User: The target is the CTCK domain of Cerberus from Xenopus tropicalis.

Target sequence: CKTLPFTQNIVHENCDRMVIQNNLCFGKCISLHVPNQQDRRNTCAHCLPSKFTLNHLALNCTGSNNVVKVVMMVEECACEAHKNN

Starting nanobody: QVQLVESGGGLVQAGDSLRVSCAGSGFTFRFLVMGWFRQAPGKEREFVASILPDGTTNYADSVRGRFTISRDNAESMMYLQMNSLKPEDTAVYYCAAGRLADGYNVDIFDMAYWGQGTQVTVSS

Computed backbone of the complex, before any changes:
Amino acid sequence: CKTLPFTQNIVHENCDRMVIQNNLCFGKCISLHVPNQQDRRNTCAHCLPSKFTLNHLALNCTGSNNVVKVVMMVEECACEAHKNN
Amino acid sequence: QVQLVESGGGLVQAGDSLRVSCAGSGFTFRFLVMGWFRQAPGKEREFVASILPDGTTNYADSVRGRFTISRDNAESMMYLQMNSLKPEDTAVYYCAAGRLADGYNVDIFDMAYWGQGTQVTVSS
Repeated sequence: CKTLPFTQNIVHENCDRMVIQNNLCFGKCISLHVPNQQDRRNTCAHCLPSKFTLNHLALNCTGSNNVVKVVMMVEECACEAHKNN
Repeated sequence: QVQLVESGGGLVQAGDSLRVSCAGSGFTFRFLVMGWFRQAPGKEREFVASILPDGTTNYADSVRGRFTISRDNAESMMYLQMNSLKPEDTAVYYCAAGRLADGYNVDIFDMAYWGQGTQVTVSS
């Protein structure tokens, strides 16, 4: 489970497109399924952001309205099991 | 899919405090933009408060200084502490959530997930 760089397009109606460099999370994680049991107790690990910051992007838009987008900037990824119950 | 369930509403007197809660589900709760909205009878739904995944908060001017939004990502909970309540705060309070996958407009939240609402009534 690792970061993979990608180019992200930030779009909003009537605003100039903004292009940023970000990371996505990519890779294998372990899952657990207990047979013949209600699925609420099964564990599935997912490759998810473990460290991130928020980037506040001001878009250039037509008219007088400014649009600010909040974008998650991924710095690290790890396998995380979701909480059952 | 994200599911949201509000609780903690009720009838209180002006000047009292009340805390409403929102229970969330789903393994991506900690990445959600969370917020509270309210709707009084015959009025449009209005923004109350929001909280970003990093804990950054924002409040409507009508509640700033009286209401406090918080979240507990480990327990998948969001709270709204409402102090110094006024009859004008009477409304159905909704918790709401959105994802940051494509960015969010900070000034206007287009929330994808909504709870059923909890009634808060403030008598004089």

Model: All structures and binding effects here come from computation rather than measurement.

User: Numbering each chain sequentially, what does P to N at binder position 53 do?

Model: The modelled interaction gets much weaker. P53, in CDR2, rests against the target's F52, while the asparagine candidate cannot be placed reliably. Proline's rigid, nonpolar ring probably suits this aromatic neighbour better than a polar amide does.

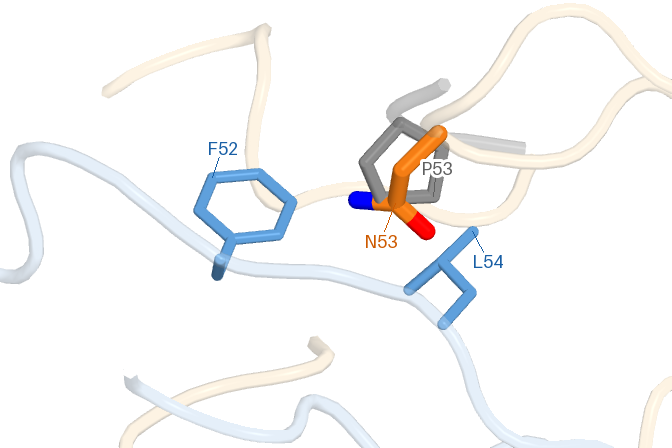
P to N at 53 near target F52 and L54, with the old side chain gray, the new orange and the target blue. Only one of the repeated predictions is pictured each time, with dashes for its possible hydrogen bonds; the description keeps to bonds found in a majority of the models.

User: What about F to L at position 27?

Model: Expected affinity hardly changes, so F27 stays. In CDR1, leucine touches the target's H46 and H82 as phenylalanine does, and adds a backbone hydrogen bond to H82. An aromatic ring seems dispensable here.

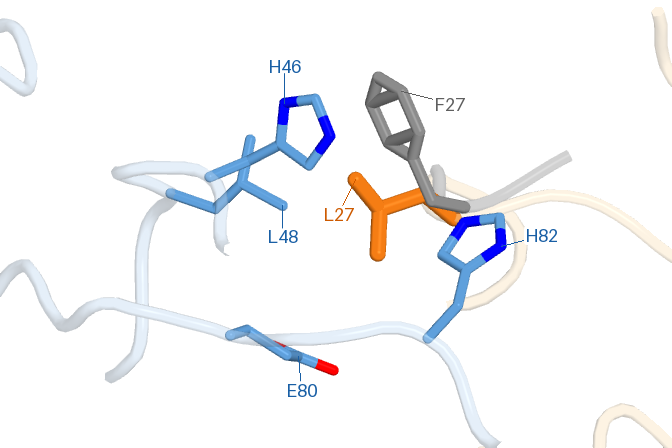
F to L at 27 near target H46, L48, E80 and H82.

User: And F to L at position 31?

Model: This mutation is expected to help, giving the best design so far. In CDR1, F31 lies against the target's L48, P49, F52 and M72. Leucine keeps all but L48, which the binder's T28 now meets. The smaller side chain may fit this hydrophobic patch more comfortably.

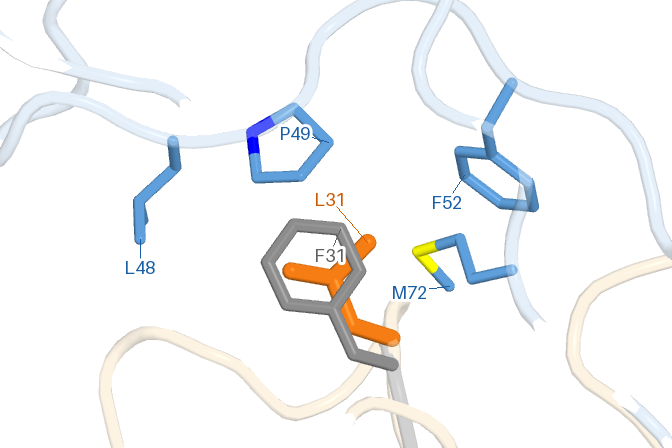
F to L at 31 near target L48, P49, F52 and M72.

User: With L31 in place, what about G to R at 26, D to R at 54 and Y to H at 104?

Model: The candidate is far inferior by the score, with no dependable binding arrangement. Beforehand, the binder's G26 grazes target H82, its D54 contacts target L54, and its CDR3 residue Y104 forms a backbone hydrogen bond with target V70. The bulky, charged arginines may be hard to accommodate, but no mutation can be singled out.

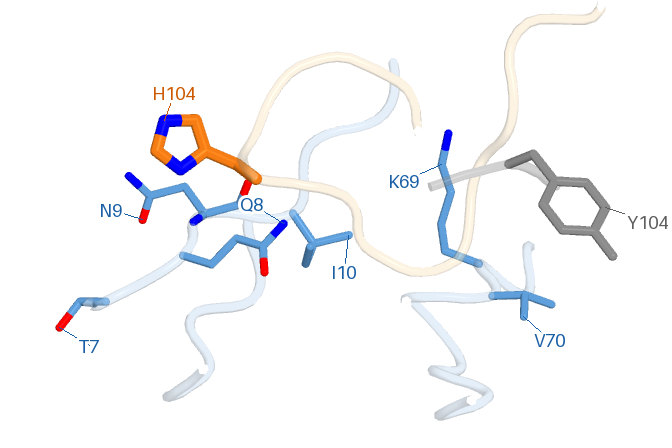
Y to H at 104, overlaid on the earlier pose, near target Q8, K69 and V70.

User: How about R to Y at 30, P to L at 53 and G to K at 103?

Model: They are expected to reduce affinity sharply, and the binder's placement becomes uncertain. Its R30 normally forms a salt bridge with target E80 and hydrogen-bonds to the backbone of target P49. Tyrosine cannot supply that charge. The candidate also gives up the proline against target F52 and puts a long lysine near target K69, so the cause may be shared.

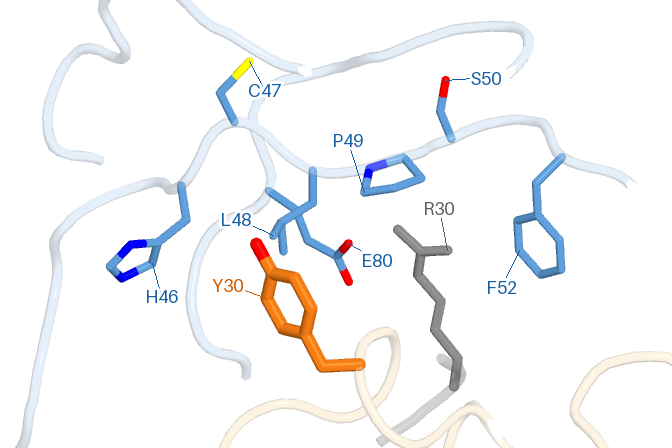
R to Y at 30, overlaid on the earlier pose, near target P49, F52 and E80.

User: Consider T to A at 28, N to K at 58 and A to G at 101.

Model: The modelled interaction gets stronger, making this the best design so far. Alanine only brushes the target's L48, which threonine leaned on, and the binder's L31 now reaches it. Binder position 58 has no lasting target contact either way, and G101 keeps alanine's backbone hydrogen bond to target Q8. Trimming position 28 may make room for L31, though its contribution is not isolated.

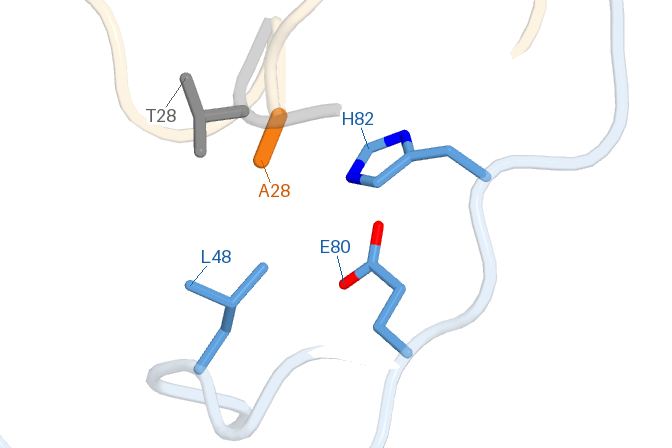
T to A at 28 near target L48, E80 and H82.

User: From there, what about D to G at 102, V to P at 106 and I to K at 108?

Model: The score is about level, and these CDR3 mutations are left behind. Proline lacks a backbone NH, and position 106 loses its hydrogen bond and packing with target V68 while retaining V70. The binder's Y104 gains contact with V70 as its L52 loses it. Positions 102 and 108 remain peripheral. Gains and losses may cancel.

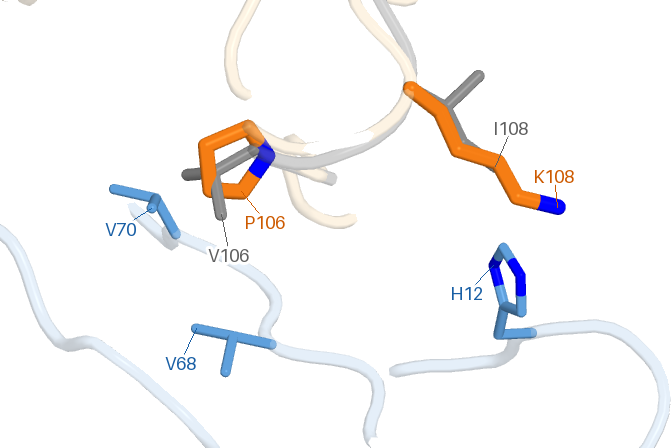
V to P at 106 and I to K at 108 near target H12, V68 and V70.

User: What happens with L to Y at 52, P to I at 53 and L to S at 100?

Model: Together they are expected to hurt badly. Tyrosine keeps target V70 but loses target L54, which isoleucine picks up alongside F52 and M72. Serine still meets target M72, with less nonpolar surface than leucine. The binder's Y104 and V106 lose their backbone bonds to target V70 and V68, suggesting that CDR3 is displaced.

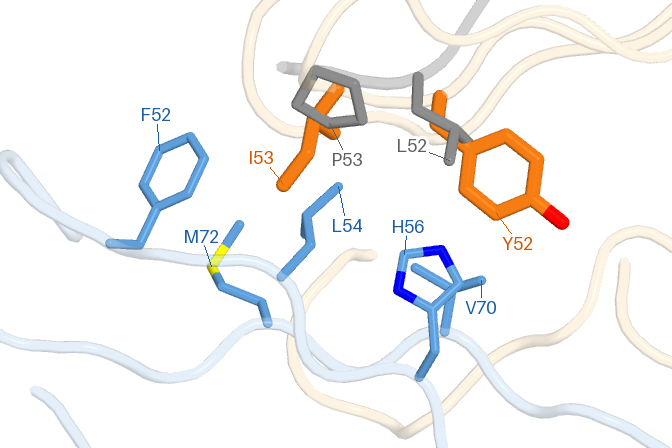
P to I at 53 and L to Y at 52 near target F52, L54, V70 and M72.

User: And P to F at 53, L to R at 100 and Y to Q at 104?

Model: Predicted affinity is greatly reduced, and no trustworthy pose emerges. The original proline and leucine both touch target M72, while tyrosine's backbone pairs with target V70. A larger ring and a new charge could disrupt this hydrophobic area, but their effects cannot be separated.

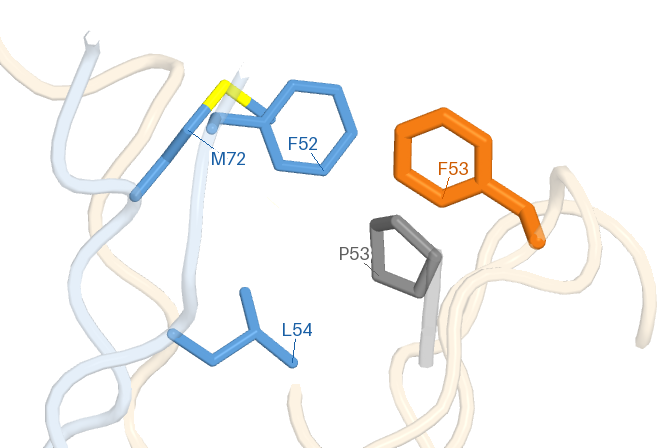
P to F at 53 near target F52, L54 and M72.

User: What about G to T at 101, G to V at 103 and Y to E at 104?

Model: This candidate is inferior by the score. All the mutated positions lose steady contact, including the backbone bonds to target Q8 and V70, and the binder's V106 lets go of target V68. Branched residues may prevent a loop shape that the glycines allow, though glutamate could also contribute.

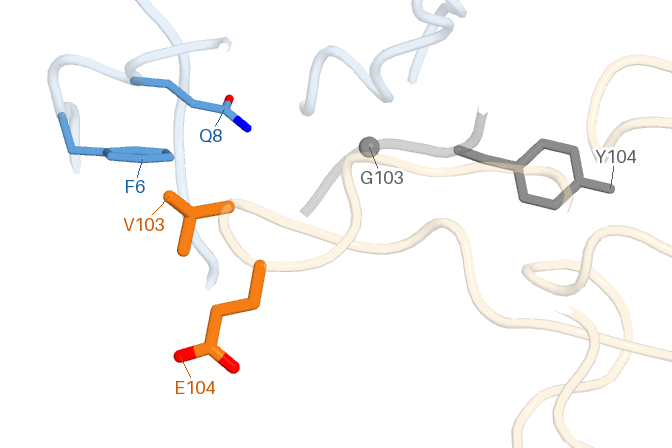
Y to E at 104 and G to V at 103 near target F6 and Q8, with the old binder overlaid on the new pose.

User: How does L to Y at position 31 fare?

Model: It makes the modelled interaction far weaker. Tyrosine keeps leucine's contacts and adds hydrogen bonds to the target's E80 and P49 backbone. However, the binder's L52 leaves target V70, and its Y104 and V106 lose their backbone pairing. The bigger ring probably shifts the binder, so local gains cost contacts elsewhere.

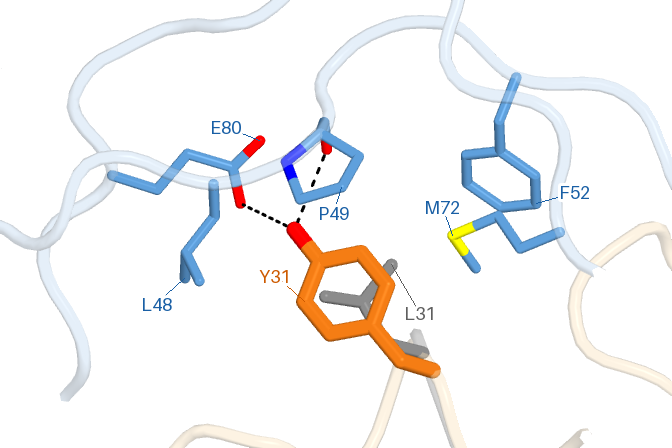
L to Y at 31 near target L48, P49, F52, M72 and E80.

User: What of A to Q at 28, L to W at 100 and Y to T at 104?

Model: The combination is expected to hurt. Glutamine settles against target L48, and tryptophan reaches beyond target M72 to L54 and V70. Yet threonine lacks tyrosine's backbone bond to V70, and the binder's L31 loses target L48 and P49. The added bulk may displace more useful contacts.

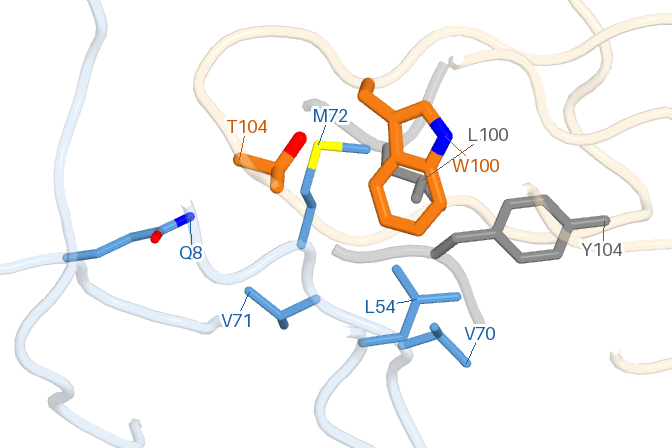
L to W at 100 and Y to T at 104 near target L54, V70 and M72.

User: And A to D at position 112?

Model: Predicted affinity is essentially unchanged, and alanine stays. Neither residue at this CDR3 position steadily touches the target, which probably explains why the charge matters little.

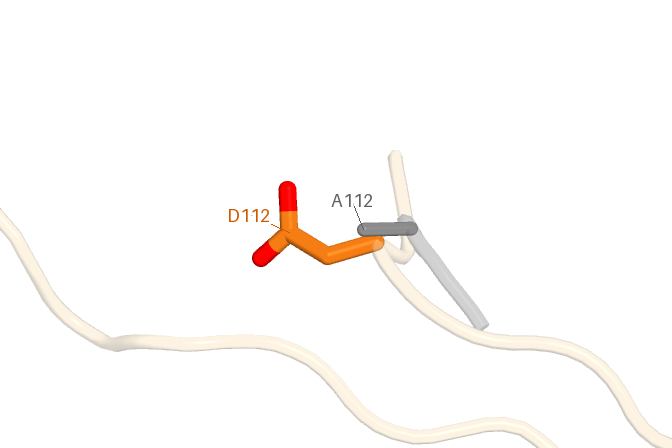
A to D at 112, with no target residue close enough to draw.

User: What do D to N at 107, I to N at 108 and F to P at 109 do?

Model: They are expected to enhance affinity, and this becomes the best design so far. Unlike aspartate, N107 can donate a side-chain hydrogen bond, and it bonds to the backbone of target N66. Position 108 loses its faint contact with target H12, and 109 remains off the interface. The binder's Y104 gains packing against target V70, while its V106 loses packing against V68. The new bond or a reshaped loop could explain the gain.

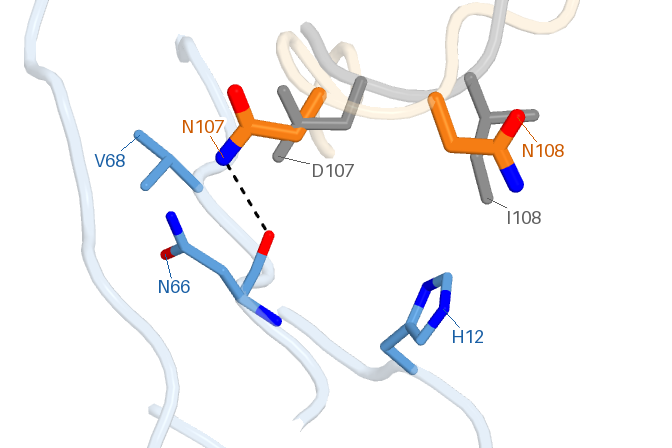
D to N at 107 and I to N at 108 near target H12, N66 and V68.

User: Building on that, what about N to D at 105?

Model: The modelled interaction holds roughly steady, so N105 remains. Asparagine skims the target's H12, V67, V68 and K69, and aspartate only H12 and V68. No salt bridge to K69 appears.

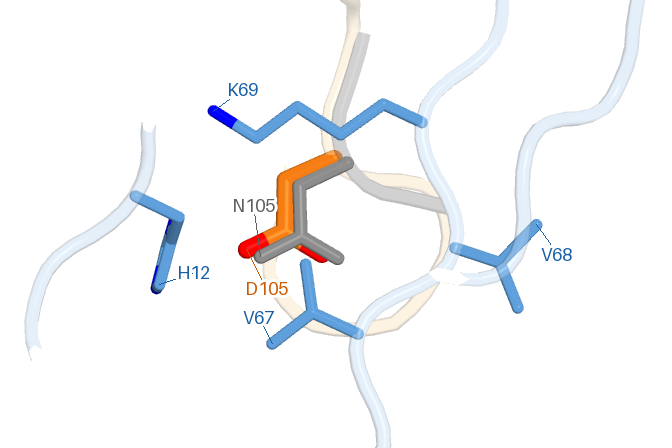
N to D at 105 near target H12, V67, V68 and K69.

User: And D to S at 102, G to R at 103 and N to L at 107?

Model: By the score, this candidate is greatly inferior. Serine trades aspartate's hydrogen bond to target Q8 for a backbone bond to target K69, and leucine swaps the bond to target N66 for contact with V68. The binder's G101 and Y104 also lose their backbone bonds. Arginine, beside the like-charged K69, may unsettle the loop, though it is not varied alone.

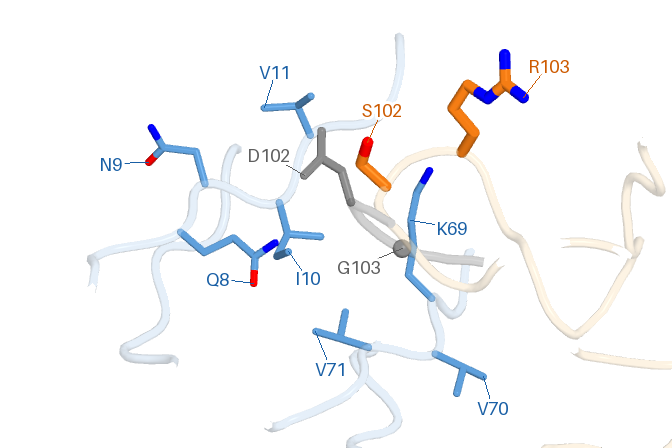
D to S at 102 and G to R at 103 near target Q8, K69 and V70.

User: Which design is best overall, and what does this target want?

Model: The best carries A28, L31, K58, G101, N107, N108 and P109, and is predicted to bind far more strongly than the start, with a confidently modelled interface.

Final sequence: QVQLVESGGGLVQAGDSLRVSCAGSGFAFRLLVMGWFRQAPGKEREFVASILPDGTTKYADSVRGRFTISRDNAESMMYLQMNSLKPEDTAVYYCAAGRLGDGYNVNNPDMAYWGQGTQVTVSS

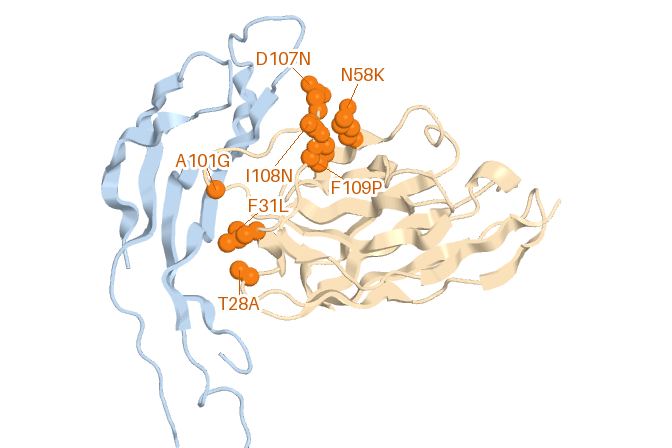
The final complex, with the target pale blue, the binder pale orange and mutated side chains as orange spheres.

The predictions favor moderately sized nonpolar side chains against the target's hydrophobic patch of P49, F52, L54, V70 and M72. Leucine at binder position 31 and proline at 53 have the clearest support, with L52 and L100 alongside. At the edge, binder position 27 accepts phenylalanine or leucine, and R30 supplies a positive charge for target E80.

They also favor a CDR3 whose backbone pairs with the target's strand, through Y104 to V70 and V106 to V68, although losing the latter bond is tolerated in one combination. The binder's G101 and D102 hydrogen-bond to target Q8, and its N107 to target N66.

The predictions argue against aromatic bulk at binder position 31, replacing P53 and, less certainly, enlarging G103. Above all, they discourage local gains that cost the backbone bond to target V70.